Q: The target is UPF0102 protein PvtlMGM1_1493, from Bacteroidales: MAEHNDFGQWGERVAADFLEQKGYGIMRRNWRFGHRDIDIIAVDRDTLVIAEVKTRAGNTLTEPETAVDSRKMRSLAMAANAFVKKHGIDAPIRFDIIAVTGASGGEYSINHIKDAFTPLPY

The starting design is a 67-residue minibinder: MDAFAQSLKIARAAKETKSPKKKVQLEELAQTAFNLGMRVENVGDLSDEQIEEIRAEIMERYEEIIA

Predicted complex (target, then binder):
């Protein structure tokens, strides 16, 4: 239980560092709007990037790395809308998935899936 | 429009300009605006008046570059 929480936090740290190495600016991590949260809010040049981090120990492929259910998509879209209203942002928004597979202190891999989904307003 | 919003606006202009000199100037200015946004959010050592003054200076420089 405690190691699972540390594992997720590790994966998010790895994902944020990966994005910074690619030249993204990290605006926020773990940004909350009510009961909704966004793992990473970043900037890729002129584009606001909302990144969902998926962390796995990685010995099964029963769930695709690109899978985000419709409830999660709506939650991310609502939180992203609140963020842009708060800051007065008028920029394109891109929703990414960053899949981190491996273990803290060991080997790991990253699959960055840009523009992984486009949430519809309704 | 706060400093993060300024950063994204200026970065768009950097993407769209055909001038390599203006592109570099705009990219540097967008970074300045981004850094202000981070300073406002994480450090909080600036008064509202100081923040507004710096934001205005950023936009004045932006207008000079794109003129």
């Amino acid at each position: 239980m405690a190691e699972h929480n540390d594992f997720g936090q590790w994966g998010e740290r790895v994902a944020a560092d990966f994005l910074e190495q690619k030249g993204y600016g990290i605006m926020r991590r773990n940004w909350r709007f009510g009961h909704r949260d966004i793992d990473i809010i970043a900037v890729d040049r002129d584009t606001l990037v909302i990144a969902e981090v998926k962390t796995r120990a990685g010995n099964t492929l029963t769930e695709p790395e690109t899978a985000v259910d419709s409830r999660k998509m709506r939650s991310l879209a609502m939180a992203a809308n609140a963020f842009v209203k708060k800051h007065g942002i008028d920029a394109p928004i891109r929703f990414d998935i960053i899949a981190v597979t491996g273990a803290s202190g060991g080997e790991y891999s990253i699959n960055h899936i840009k523009d992984a989904f486009t949430p519809l307003p309704y | 429009m706060d400093a993060f919003a300024q950063s994204l606006k200026i970065a768009r202009a950097a993407k769209e300009t055909k001038s390599p000199k203006k592109k570099v100037q705009l990219e540097e200015l967008a970074q300045t605006a981004f850094n202000l946004g981070m300073r406002v959010e994480n450090v909080g050592d600036l008064s509202d008046e100081q923040i507004e003054e710096i934001r205005a200076e950023i936009m004045e420089r932006y207008e000079e570059i794109i003129a």

Where does it sit?

A: Across target strands bearing M27, R28 and V43, a helix bearing H87, and loops bearing D46 and I89. All structures here are computed, and the outcomes are judged from those modelled interfaces, not measured.

Q: The first step is D2→I + F34→Y + E41→G. What happens?

A: Binder D2 hydrogen-bonds to target H87, F34 rests on target G25 and M27, and E41 salt-bridges target R28. By the model, the variant is less likely to bind. The pose shifts: I2 touches target M27, F83 and H87, Y34 bonds to target backbone, and G41 has no steady partner. No single swap can be blamed. The start remains the running best, which each step builds on and is compared with.

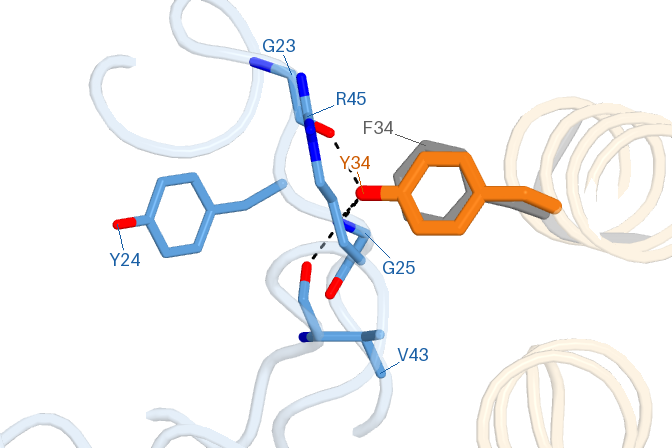
F34→Y near target G23, G25 and V43, old binder overlaid on the new pose, with the old side chain gray, the new orange and the target blue. These views use one predicted model apiece and draw its polar contacts as dashes; the discussion ignores those that don't recur across predictions.

Q: And D2→T alone?

A: Replacing the loop aspartate bonded to target H87 makes predicted binding far less likely. No reliable pose emerges; threonine may be unable to reproduce that hydrogen bond.

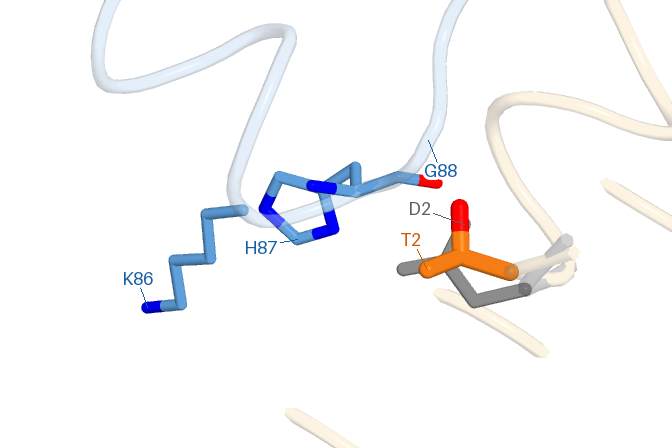
D2→T overlaid on the earlier pose, near target H87.

Q: What about E41→S?

A: E41 supplies helix 2's salt bridge to target R28. The model finds the variant far less likely to bind and cannot place it confidently. Serine probably lacks the necessary reach and charge.

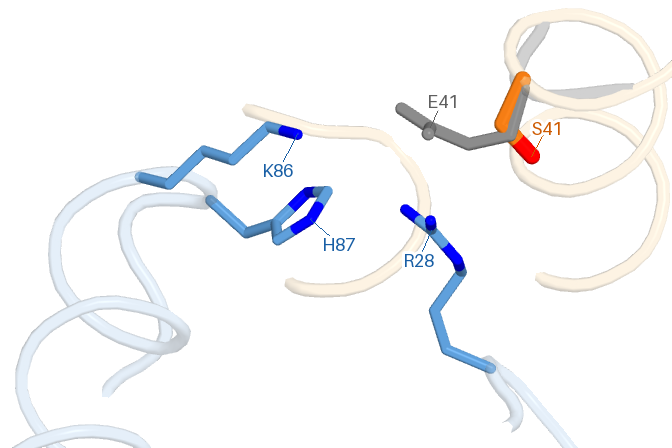
E41→S overlaid on the earlier pose, near target R28, K86 and H87.

Q: R12→Y, in helix 1?

A: R12 only grazes target D46, A91 and P92. Binding is far less likely by the model, and the pose is uncertain. A positive side chain may suit this acidic neighborhood.

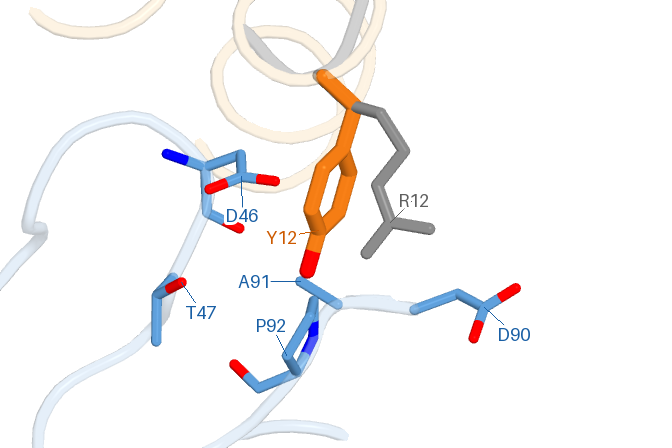
R12→Y overlaid on the earlier pose, near target D46 and D90.

Q: How does A5→Y fare?

A: A5, in helix 1, sits against target I89. The variant is predicted to be far less likely to bind. Tyrosine merely brushes target G88, and binder D2 loses its bond to target H87, suggesting that the ring disturbs a close fit.

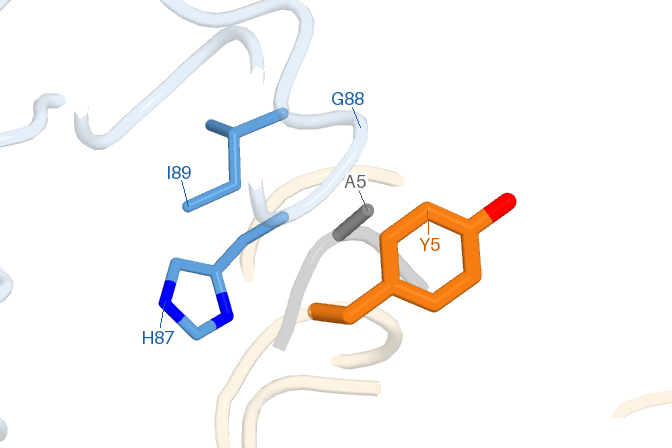
A5→Y near target H87, G88 and I89.

Q: And its neighbor, F4→M?

A: F4 lies against target M27 and H87. Modelled binding becomes far less likely. Methionine keeps both partners, so the contacts don't explain it; a flat ring may fit better.

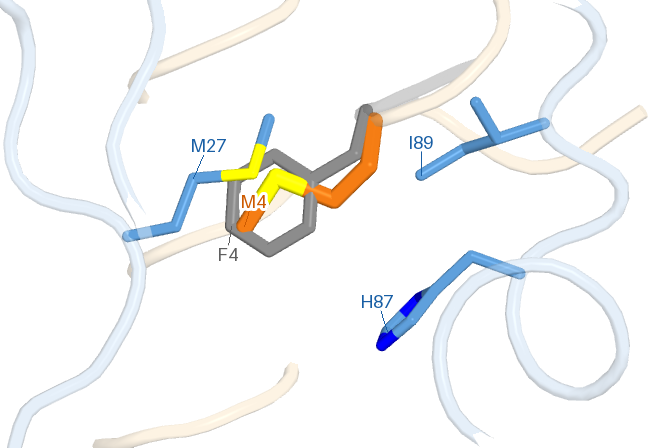
F4→M near target M27 and H87.

Q: What does N42→D do?

A: N42, in helix 2, has no steady target partner. By the model, the variant is more likely to bind, and it replaces the start as the running best. D42 forms a salt bridge with target R28, probably reinforcing the attraction from binder E41.

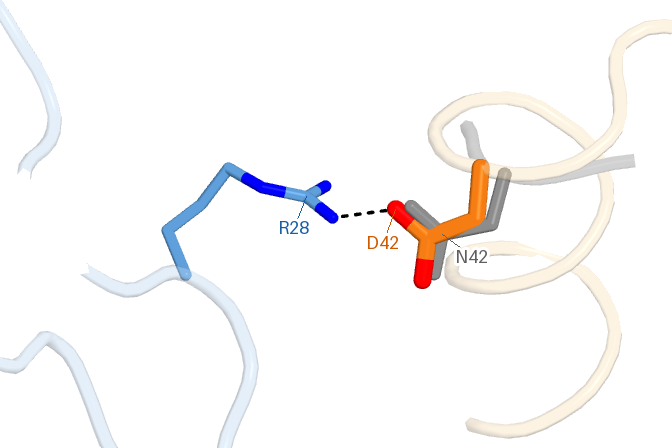
N42→D near target R28.

Q: From there, L8→W + E41→R + D42→Y?

A: L8, in helix 1, nestles among target V43, D46, I89 and A91. Both binder acids pair with target R28, and E41 also with target K86. Predicted binding is far less likely, with no dependable pose. Crowding and charge repulsion are both plausible, but cannot be separated.

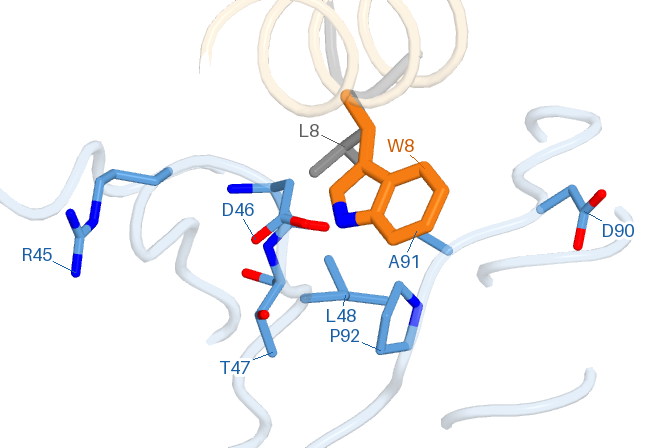
L8→W overlaid on the earlier pose, near target D46 and A91.

Q: What about F4→Y?

A: F4 still touches target M27 and H87. The model rates this variant less likely to bind. Y4 adds a hydrogen bond to target M27's backbone, while binder L8 gains contact with M27 and binder M38 loses it. The new bond may not repay that rearrangement.

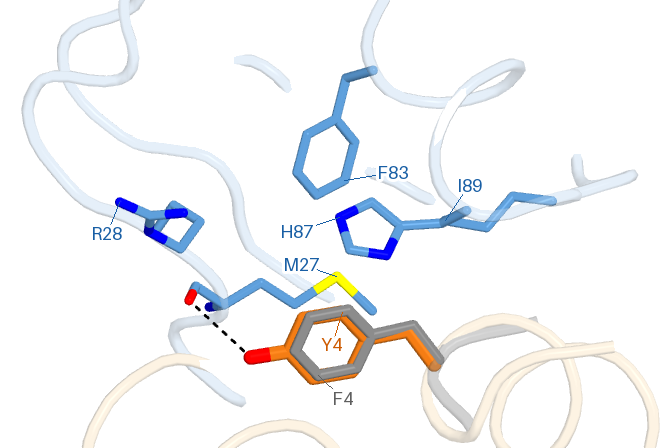
F4→Y near target M27, F83 and H87.

Q: And R12→V?

A: In the running best, R12 hydrogen-bonds to target D90's backbone. Binding comes out far less likely in the prediction, with placement unresolved. Valine's side chain cannot donate that bond; like tyrosine, it also removes a possibly useful charge.

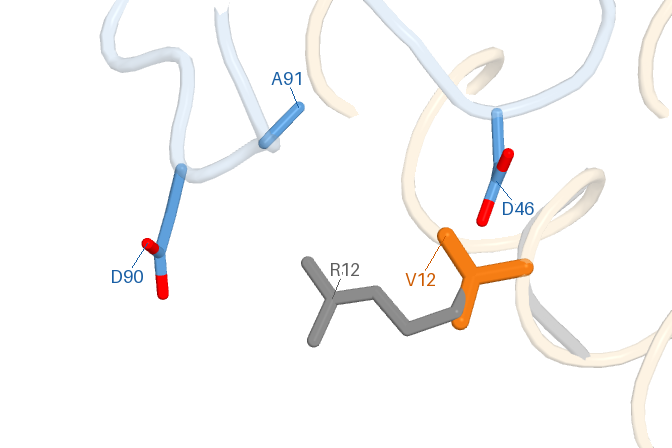
R12→V overlaid on the earlier pose, near target D46 and D90.

Q: How about F4→K?

A: Lysine replaces the ring against target M27 and H87. By the model, binding is far less likely. No trustworthy pose results; burying a charge here is probably costly.

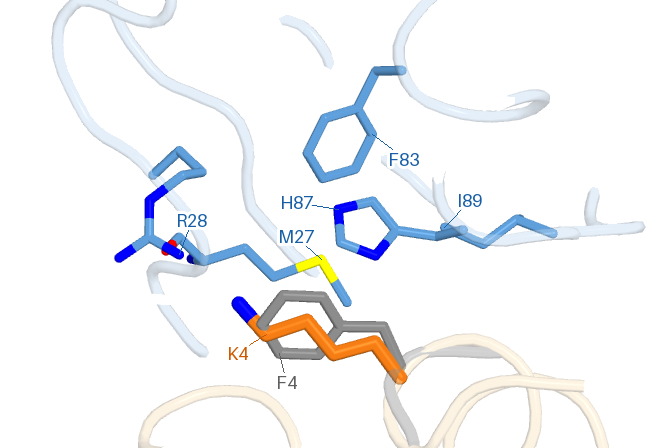
F4→K overlaid on the earlier pose, near target M27 and H87.

Q: R55→Q, in helix 3?

A: R55 makes no lasting target contact. This variant is predicted to be more likely to bind and becomes the running best. Q55 has no steady partner either. Binder D2 gains a backbone-to-backbone bond with target H87, but the contacts don't explain how the swap helps.

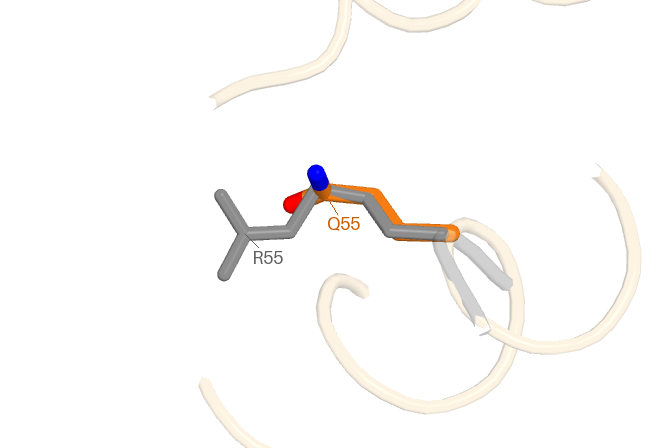
R55→Q, with no target residue close enough to draw.

Q: What happens with F34→V?

A: F34, in helix 2, now covers target G25, I26 and M27. The model makes binding far less likely. Valine reaches only M27, and binder A5 loses target I89, suggesting that the broad ring helps seat the binder.

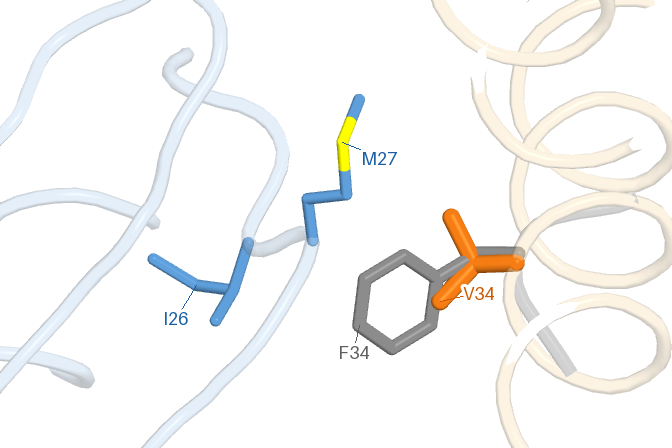
F34→V near target I26 and M27, old binder overlaid on the new pose.

Q: What about L8→G?

A: L8 fills the space among target M27, V43, D46, I89 and A91. The variant is far less likely to bind by the model, which finds no convincing placement. Glycine probably leaves that mostly hydrophobic space empty, and its flexibility may also loosen helix 1.

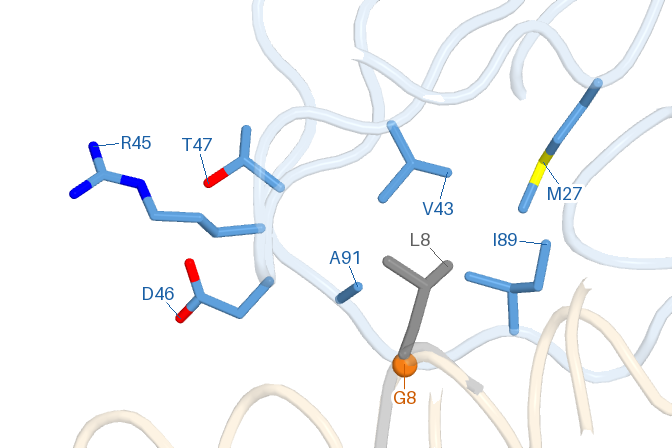
L8→G overlaid on the earlier pose, near target M27, V43, D46, I89 and A91.

Q: And F4→Y + E28→A + M38→N?

A: F4 touches target M27 and H87. In helix 2, binder M38 also touches M27, while binder E28 has no steady partner. By the model, the combination is more likely to bind, and all three swaps carry forward. Y4 bonds to target M27's backbone and reaches target F83, N38 bonds to target I26's backbone, and A28 stays unengaged. Since tyrosine alone fares worse, the smaller N38 may accommodate it, though this step isolates no swap.

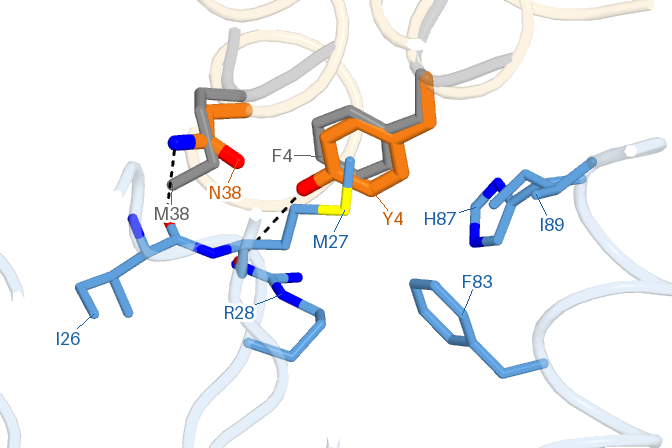
F4→Y + M38→N near target I26, M27, F83 and H87.

Q: How does A11→M fare?

A: A11, in helix 1, rests against target D46. The model finds the variant about as likely to bind, so the running best keeps alanine. M11 touches target R45 as well as D46, and binder F34 picks up target V43. This position seems to have room for a longer side chain but little to gain from it.

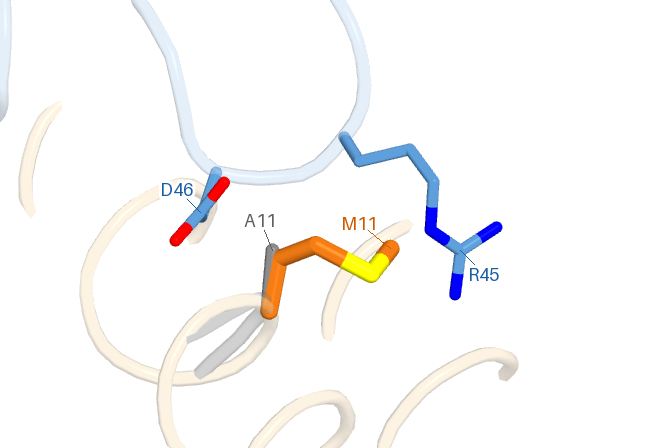
A11→M near target R45 and D46.

Q: And A5→E?

A: A5 still lies against target I89. With glutamate, predicted binding is far less likely. E5 touches target G88, I89 and D90 and bonds to D90's backbone, but binder D2 loses its backbone bond with target H87. As with tyrosine, extra bulk may unsettle the binder's first residues, and an acid beside target D90 may add repulsion.

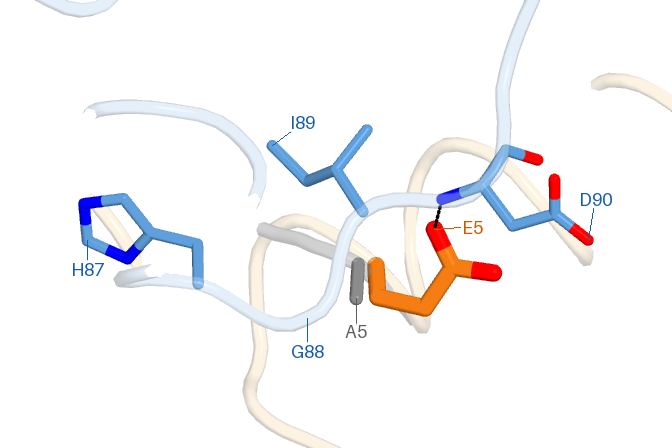
A5→E near target H87, G88, I89 and D90.

Q: Which design comes out best overall?

A: The one carrying F4→Y + E28→A + M38→N + N42→D + R55→Q. By the model, it is far more likely to bind than the start, and its interface is predicted with confidence.

Its sequence is: MDAYAQSLKIARAAKETKSPKKKVQLEALAQTAFNLGNRVEDVGDLSDEQIEEIQAEIMERYEEIIA

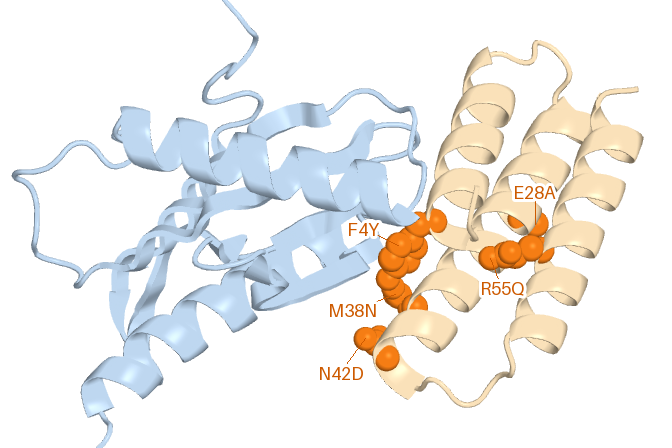
The final complex, with the target pale blue, the binder pale orange and the side chains that differ from the start as orange spheres.

Q: So what does this target want from a binder?

A: The predictions favor a closely fitted, mostly hydrophobic center. On the binder, that means an aromatic ring at position 4 against target M27 and H87, a small alanine at 5 against target I89, leucine at 8 among target V43, I89 and A91, and phenylalanine at 34 over target G25 to M27. Binder Y4 and N38 add hydrogen bonds to that strand's backbone, though the tyrosine is favored only together with the swaps at 28 and 38.

Around this center, they favor matching polar groups: binder acids at 41 and 42 facing target R28, D2 bonded to target H87, and R12 reaching target D90's backbone. Binder K15 also pairs with target D46, but no step tests it.

They disfavor removing the charged side chains at 2, 12 or 41, losing the ring at 4 or 34, enlarging position 5, and emptying position 8. Extra contacts alone, as at positions 5 and 11, are no guarantee that predicted binding becomes more likely.